The starting design is a nanobody of 125 residues, set against a mostly helical surface of a DUF2312 domain-containing protein from Hyphomicrobiales. All structures and binding outcomes here come from computation, not from measurement.

Target sequence: MDKTTLLTLFTEARRRAEAGDLDIMAQYEIIRELEKQGLPSEKARAILARLIEAQDIDLAEMERLLDVMDQG

Starting nanobody: QVQLQESGGGLVQPGGSLRLSCAASGFTFSIEYMGWFRQAPGKEREFVAASLLSGGSNNYADSVKGRFTISTDNAKNTVYLQMNSLNSGDTAVYYCAAFVVTDGSRGGERFYLYWGQGTQVTVSS

Modelled complex:
Amino acid sequence: MDKTTLLTLFTEARRRAEAGDLDIMAQYEIIRELEKQGLPSEKARAILARLIEAQDIDLAEMERLLDVMDQG
Amino acid sequence: QVQLQESGGGLVQPGGSLRLSCAASGFTFSIEYMGWFRQAPGKEREFVAASLLSGGSNNYADSVKGRFTISTDNAKNTVYLQMNSLNSGDTAVYYCAAFVVTDGSRGGERFYLYWGQGTQVTVSS
Repeated sequence: MDKTTLLTLFTEARRRAEAGDLDIMAQYEIIRELEKQGLPSEKARAILARLIEAQDIDLAEMERLLDVMDQG
Repeated sequence: QVQLQESGGGLVQPGGSLRLSCAASGFTFSIEYMGWFRQAPGKEREFVAASLLSGGSNNYADSVKGRFTISTDNAKNTVYLQMNSLNSGDTAVYYCAAFVVTDGSRGGERFYLYWGQGTQVTVSS
């Protein structure tokens, strides 16, 4: 895989991770509001957990691609 | 286009009653909760009441318990607030809110919060 392709894949993973950060922050704000008002927050917290897992996958892919680019 | 349409606000004497309505339209996804918040001049927006649209769960702020009753018409995505024994502390703009779970643009579910435009309730002495 050439360096241009690796850089493209890395850039795409970074964009997903940046969008994931925004999604996580937005869900955290909604959880805060639900809990402040004494409303059930379990579904919102389950959604947050899945977003964090997806974020971890994207961050790991970025790290893997950096390692591959450094070895070439 | 997603919209929350409030109605029923107005001027009322202390001890009087009003009934607010809020209809949700343009939703292609499920609404988890609908409810009411209020904001008096110079104060932060505060929670009043919320209802789980599937039924069985209603929550109230302590300041309105026993005086206000929230109800829903799930077939119409509509929430109502019956306000009894009104006093000057209830004077505020009342906002409808909808808590919605739907797919995000990048996949997976997200919680969203939508607001109505507000309706004025004034309790005059």

Residues are numbered sequentially along each chain, not by an antibody scheme. CDR3 covers much of the site: F99, V101, E109 and F111 lie against a largely hydrophobic patch formed by the target's I30, L34, L39, A44 and I47, while R106 and R110 pair with the target's D23. The binder's Y33, A50 and N59 meet the target loop around L39 and P40, and its E32 forms a salt bridge with the target's K43. Framework residues F37 and F47 rest on the target's Q37.

The first replacement, E32Y in CDR1, is predicted to strengthen binding. Tyrosine gives up the salt bridge but still lies against the target's K43, which now pairs with the binder's E109. The binder's Y33 also reaches the target's L39, although V101 loses touch with the target's I47. A ring probably suits the lysine's long aliphatic stem, especially when another acid can take its charge. This becomes the working design.

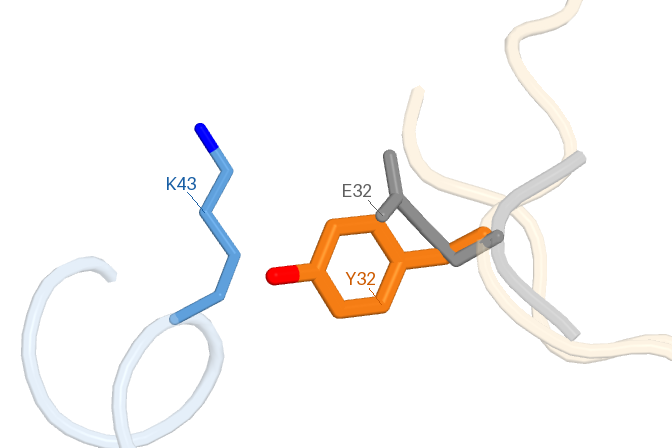
E32Y beside the target's K43, with the old side chain in gray, the new one in orange and target residues in blue. Dashes in these pictures mark polar contacts in a single prediction; the text goes by what most predictions agree on, which may be fewer bonds.

Combining F99S and V101Y in CDR3 is predicted to weaken binding greatly. In the working design, F99 lies against the target's E33 and L34, and V101 against its K43. The variant cannot be placed reliably, so its contacts are unknown. Serine may leave a hydrophobic gap and tyrosine may crowd its neighbors, but the two effects cannot be separated. Neither is kept.

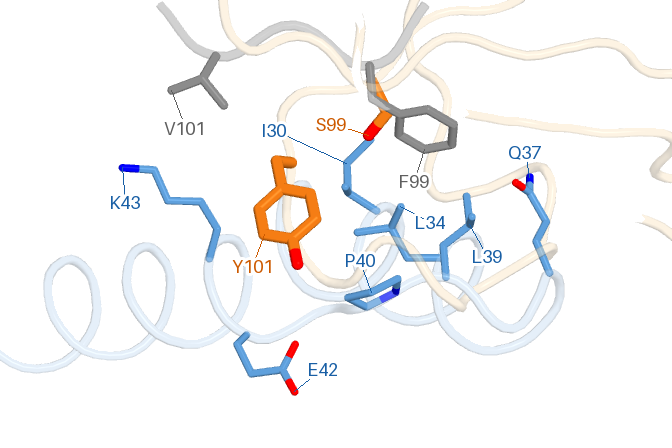
F99S and V101Y laid onto the earlier pose, near the target's I30, L34, L39 and K43.

R106G, also in CDR3, is expected to give a weaker binder. The arginine touches the target's A19 and forms a salt bridge with its D23. Glycine can supply neither side-chain interaction and may loosen the loop, though the variant's pose is too uncertain to show this. Arginine stays.

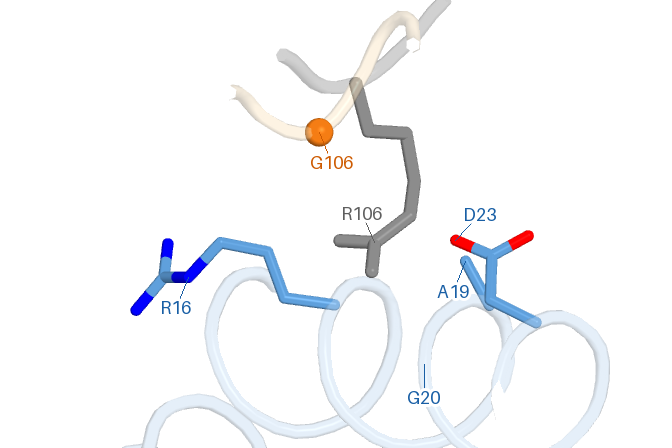
R106G near the target's R16, A19, G20 and D23.

For F99L, the predicted effect is negative. Leucine is still hydrophobic, but it is smaller and lacks the flat face that phenylalanine presents to the target's E33 and L34. No dependable pose emerges, so a need for the ring's size or shape is only an inference. F99 is retained.

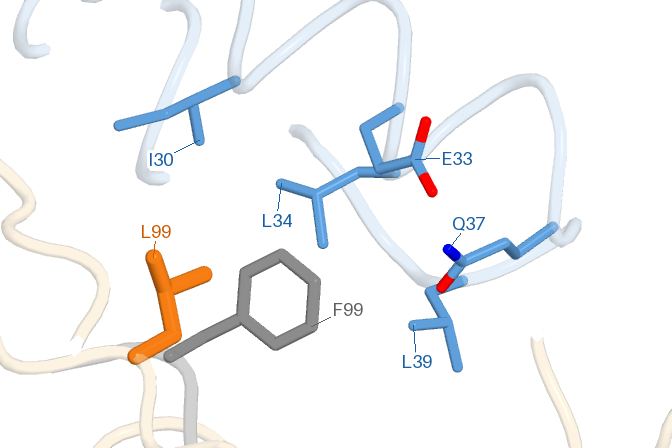
F99L among the target's I30, E33, L34, Q37 and L39.

The CDR3 pair G108E and R110D is predicted to impair binding severely. G108 only grazes the target's R50, while R110 lies along the target's L51 and pairs with its D23, despite sitting near the like charge of R50. Aspartate would put one acid against another at D23, and glutamate adds bulk where there was none. With the variant's placement unresolved, either could be responsible, and both are dropped.

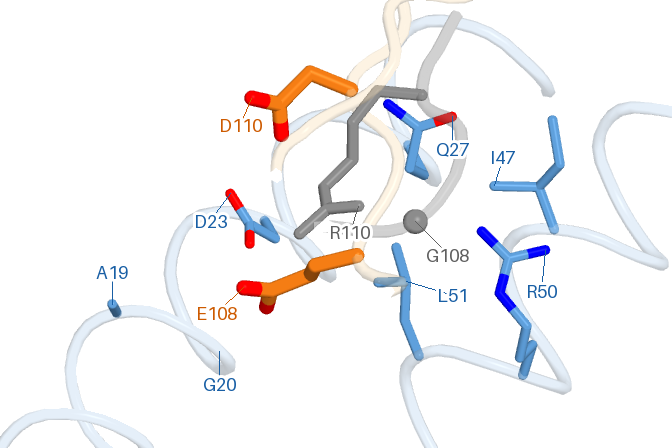
G108E and R110D laid onto the earlier pose, near the target's D23, Q27, R50 and L51.

With G108R and R110T, the nanobody is again expected to be a much weaker binder. The loop keeps an arginine, but at a position that lay beside the target's positive R50, and threonine cannot replace the salt bridge to the target's D23. The model settles on no clear arrangement. Moving the charge along the loop apparently does not compensate, and the working design stands.

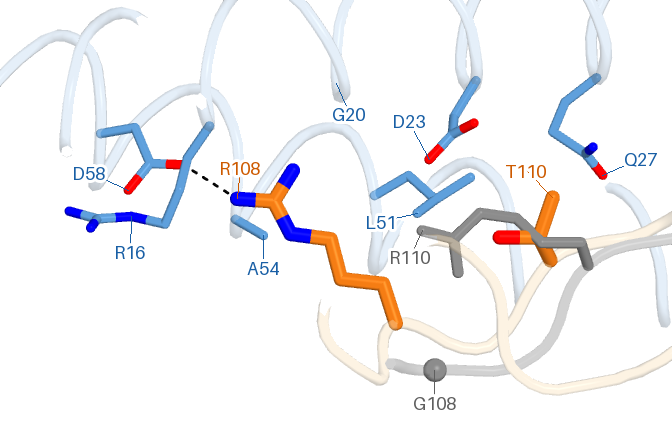
G108R and R110T near the target's R16, D23, Q27, L51 and D58.

R110S on its own is predicted to weaken binding sharply. Serine has neither the charge to pair with the target's D23 nor the length to cover its L51. Although this pose is also uncertain, the single replacement shows that losing R110 can be enough for a large drop, which may explain the two preceding designs. R110 remains.

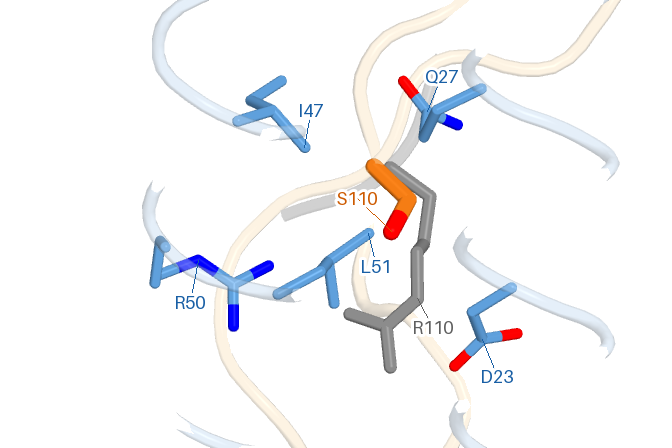
R110S near the target's D23, Q27, R50 and L51.

The predicted effect of F111H is strongly negative. This CDR3 phenylalanine sits among the target's I30, K43, A44 and I47, with its backbone hydrogen-bonded to the target's Q27. The histidine variant has no trustworthy pose, but a polar ring is plausibly a poor match for such greasy surroundings. It is not adopted.

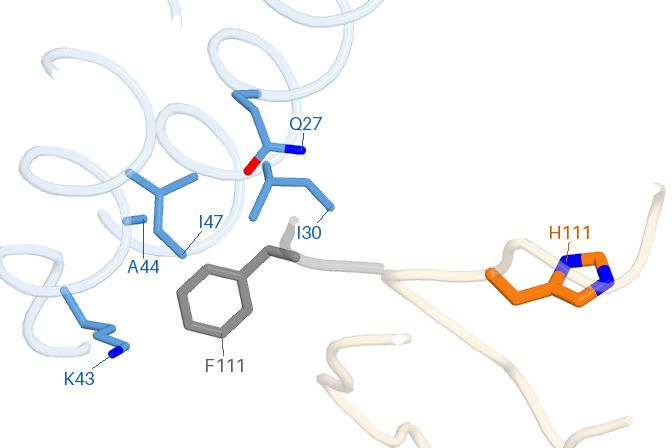
F111H laid onto the earlier pose, among the target's Q27, I30, K43, A44 and I47.

Pairing R106G with E109Q is predicted to impair binding heavily. On top of removing the arginine that meets the target's D23, it neutralizes the glutamate that pairs with the target's K43 and touches its I47. The new contacts cannot be read with confidence. Since R106G alone costs less, the charge of E109 probably contributes, and both original residues stay.

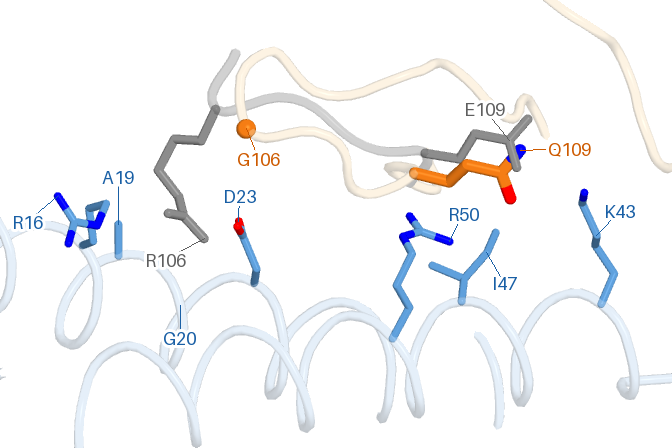
R106G and E109Q laid onto the earlier pose, near the target's A19, D23, K43, I47 and R50.

N59Y in CDR2, together with F111V, is expected to make a much stronger binder. Y59 trades the asparagine's hydrogen bond to the target's Q37 backbone for wider coverage of the target loop, touching P40 as well as L39. V111 keeps the backbone bond to the target's Q27 and contact with its I30 and A44, but no longer reaches K43 or I47.

Elsewhere, the binder's Y32 gains contact with the target's L34 and hydrogen bonds to the backbone of P40 and A44, while R106 leaves the target's A19 and D23. A smaller residue that is still nonpolar at 111 may let Y32 settle in, though neither replacement is tested alone. Both enter the working design.

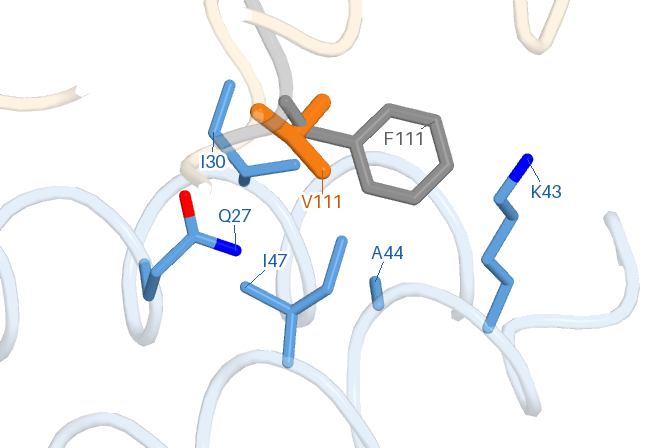
F111V among the target's Q27, I30, K43, A44 and I47.

S105A in CDR3 is predicted to leave binding about the same. Alanine loses the serine's side-chain hydrogen bond to the target's D23, but keeps the backbone bond and the contact with the target's A19. The neighboring R106 gains contacts with the target's A19, G20 and D23 while losing hydrogen bonds to its A54 and Q55. The hydroxyl seems dispensable, but the working design keeps serine at this step.

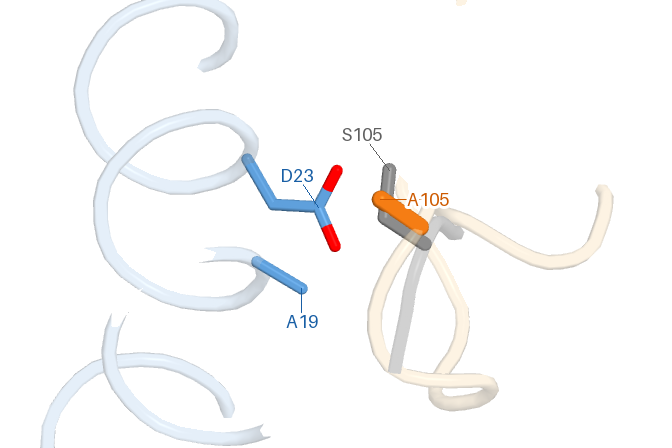
S105A beside the target's A19 and D23.

Applied to the updated working design, R106G is once more predicted to weaken binding. Here the arginine, though close to the target's positive R16, forms a salt bridge with its D58 and hydrogen bonds with Q55 and the A54 backbone. Glycine makes no lasting contact, and the binder's S105 also loses its hold on the target's A19 and D23. The arginine appears to anchor this stretch of CDR3, and it stays.

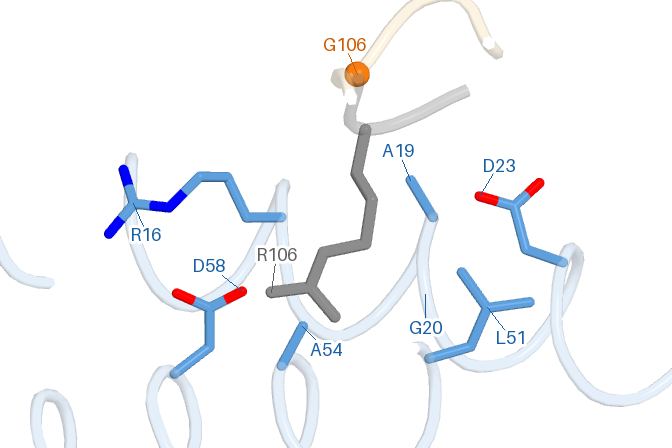
R106G near the target's R16, A19, D23, A54 and D58.

T102G combined with S105A is predicted to improve binding. Neither threonine nor glycine at CDR3 position 102 touches the target consistently, and A105 again keeps the contact with the target's A19 and the backbone bond to its D23. R106 gains a backbone bond to D23, while R110 loses its salt bridge there and V111 loses the target's A44.

Because S105A alone is neutral, T102G probably matters, by itself or in combination. The contacts do not explain the gain, though glycine may let the loop bend more comfortably. Both replacements are carried forward.

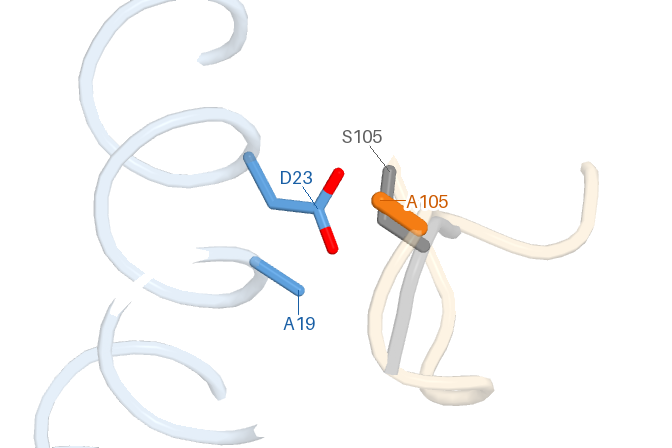
S105A, from the design that also carries T102G, beside the target's A19 and D23.

L113P, late in CDR3, has a strongly negative predicted effect. Proline actually makes fuller contact with the target's I30 than leucine, which only brushes it, while F99 loses the target's E33. These small shifts hardly account for the drop. Proline restricts the backbone and removes an amide hydrogen, so it may strain the base of the loop. Leucine is kept.

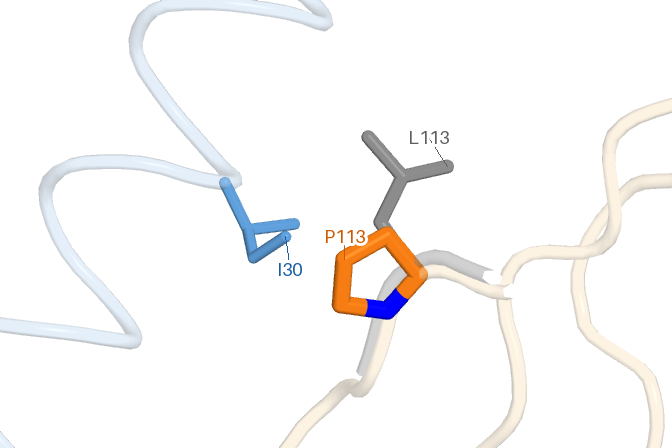
L113P next to the target's I30.

R110M is expected to yield a weaker binder. By now R110 lies against the target's D23 without a salt bridge, and methionine keeps that contact and adds the target's Q27. However, the binder's Y32 shifts its hydrogen bond from the target's A44 backbone to that of K43, and V101 loses the target's I47. Length without charge seems insufficient near this acid, so arginine remains.

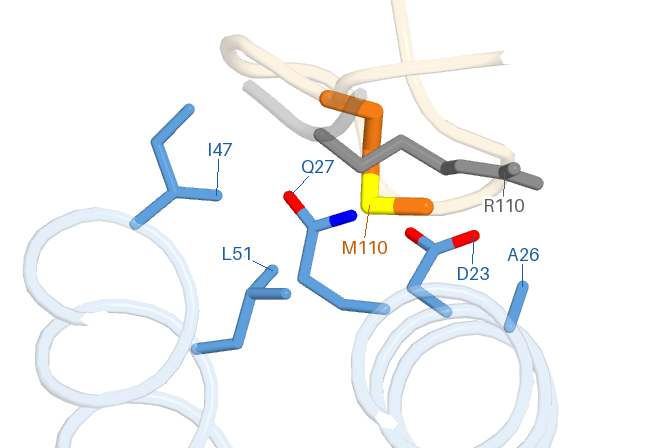
R110M near the target's D23, A26, Q27, I47 and L51.

Together, Y32R and R110Y are predicted to weaken binding by a wide margin. Y32 lies against the target's L34, K43 and A44 and bonds to the backbone of P40 and A44. Arginine would bring a positive charge next to K43, while tyrosine at 110 takes one away from the target's D23. The variant lacks a reliable pose, so the loss cannot be assigned to either. Both are set aside.

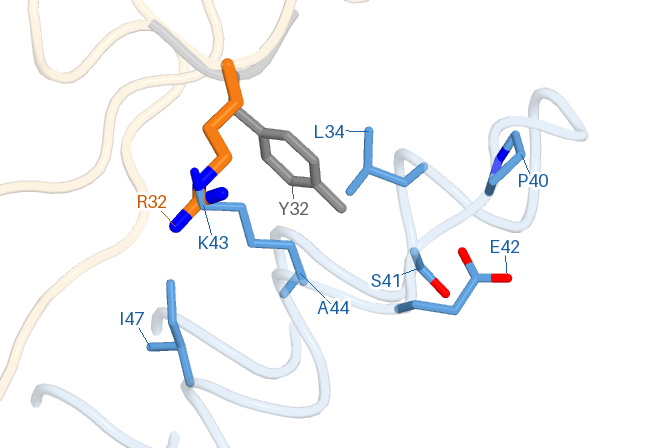
Y32R laid onto the earlier pose, among the target's L34, P40, K43, A44 and I47.

Y33F with Y59F, removing a hydroxyl each from CDR1 and CDR2, is predicted to impair binding. F59 still covers the target's L39 and P40. F33 keeps the target's L34 and touches P40, but loses L39 and the hydrogen bond to the P40 backbone. The binder's Y32 also comes away from the target's L34 and A44. The contacts point toward the Y33 hydroxyl, though no variant isolates it. Both tyrosines stay.

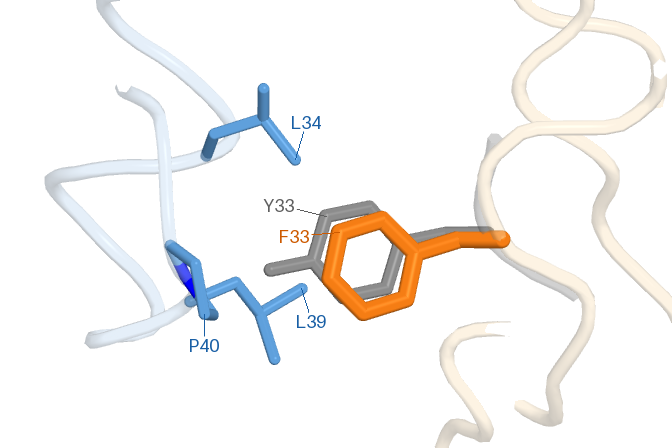
Y33F beside the target's L34, L39 and P40.

The best design overall carries E32Y, N59Y, T102G, S105A and F111V. It has a confidently modelled interface and is expected to be a much stronger binder than the starting nanobody.

Final sequence: QVQLQESGGGLVQPGGSLRLSCAASGFTFSIYYMGWFRQAPGKEREFVAASLLSGGSNYYADSVKGRFTISTDNAKNTVYLQMNSLNSGDTAVYYCAAFVVGDGARGGERVYLYWGQGTQVTVSS

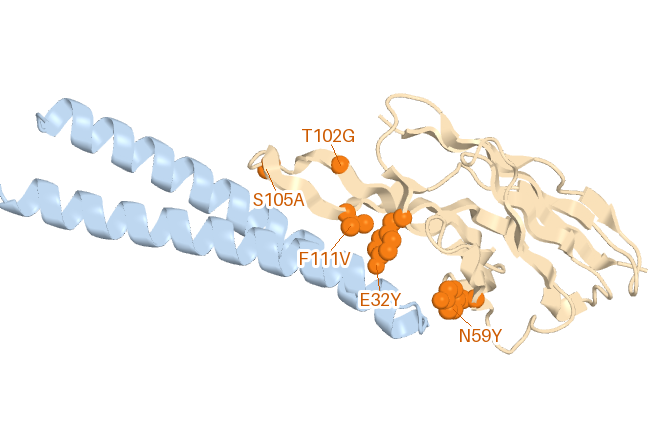
The whole final complex, with the target in pale blue, the binder in pale orange and side chains that differ from the start as orange spheres.

Against this target, the predictions favor aromatic coverage of L34 and the L39–P40 loop, supplied by tyrosines at binder positions 32, 33 and 59 and phenylalanine at 99. At 32 and 33, the tyrosines also offer hydrogen bonds to the target's backbone. Around the target's I30 and I47, the favored design uses compact nonpolar valines at 111 and 101, with the backbone of 111 bonded to the target's Q27.

On the charged part of the site, the predictions favor arginines at 106 and 110, facing the target's D58 and D23, and probably an acid at 109, which finally pairs with the target's R50. Glycine at 102 and alanine at 105 suit the loop together. The predictions count against shrinking 99, stripping or neutralizing either arginine, placing a polar ring at 111 or proline at 113, and removing the hydroxyls of 33 and 59 together.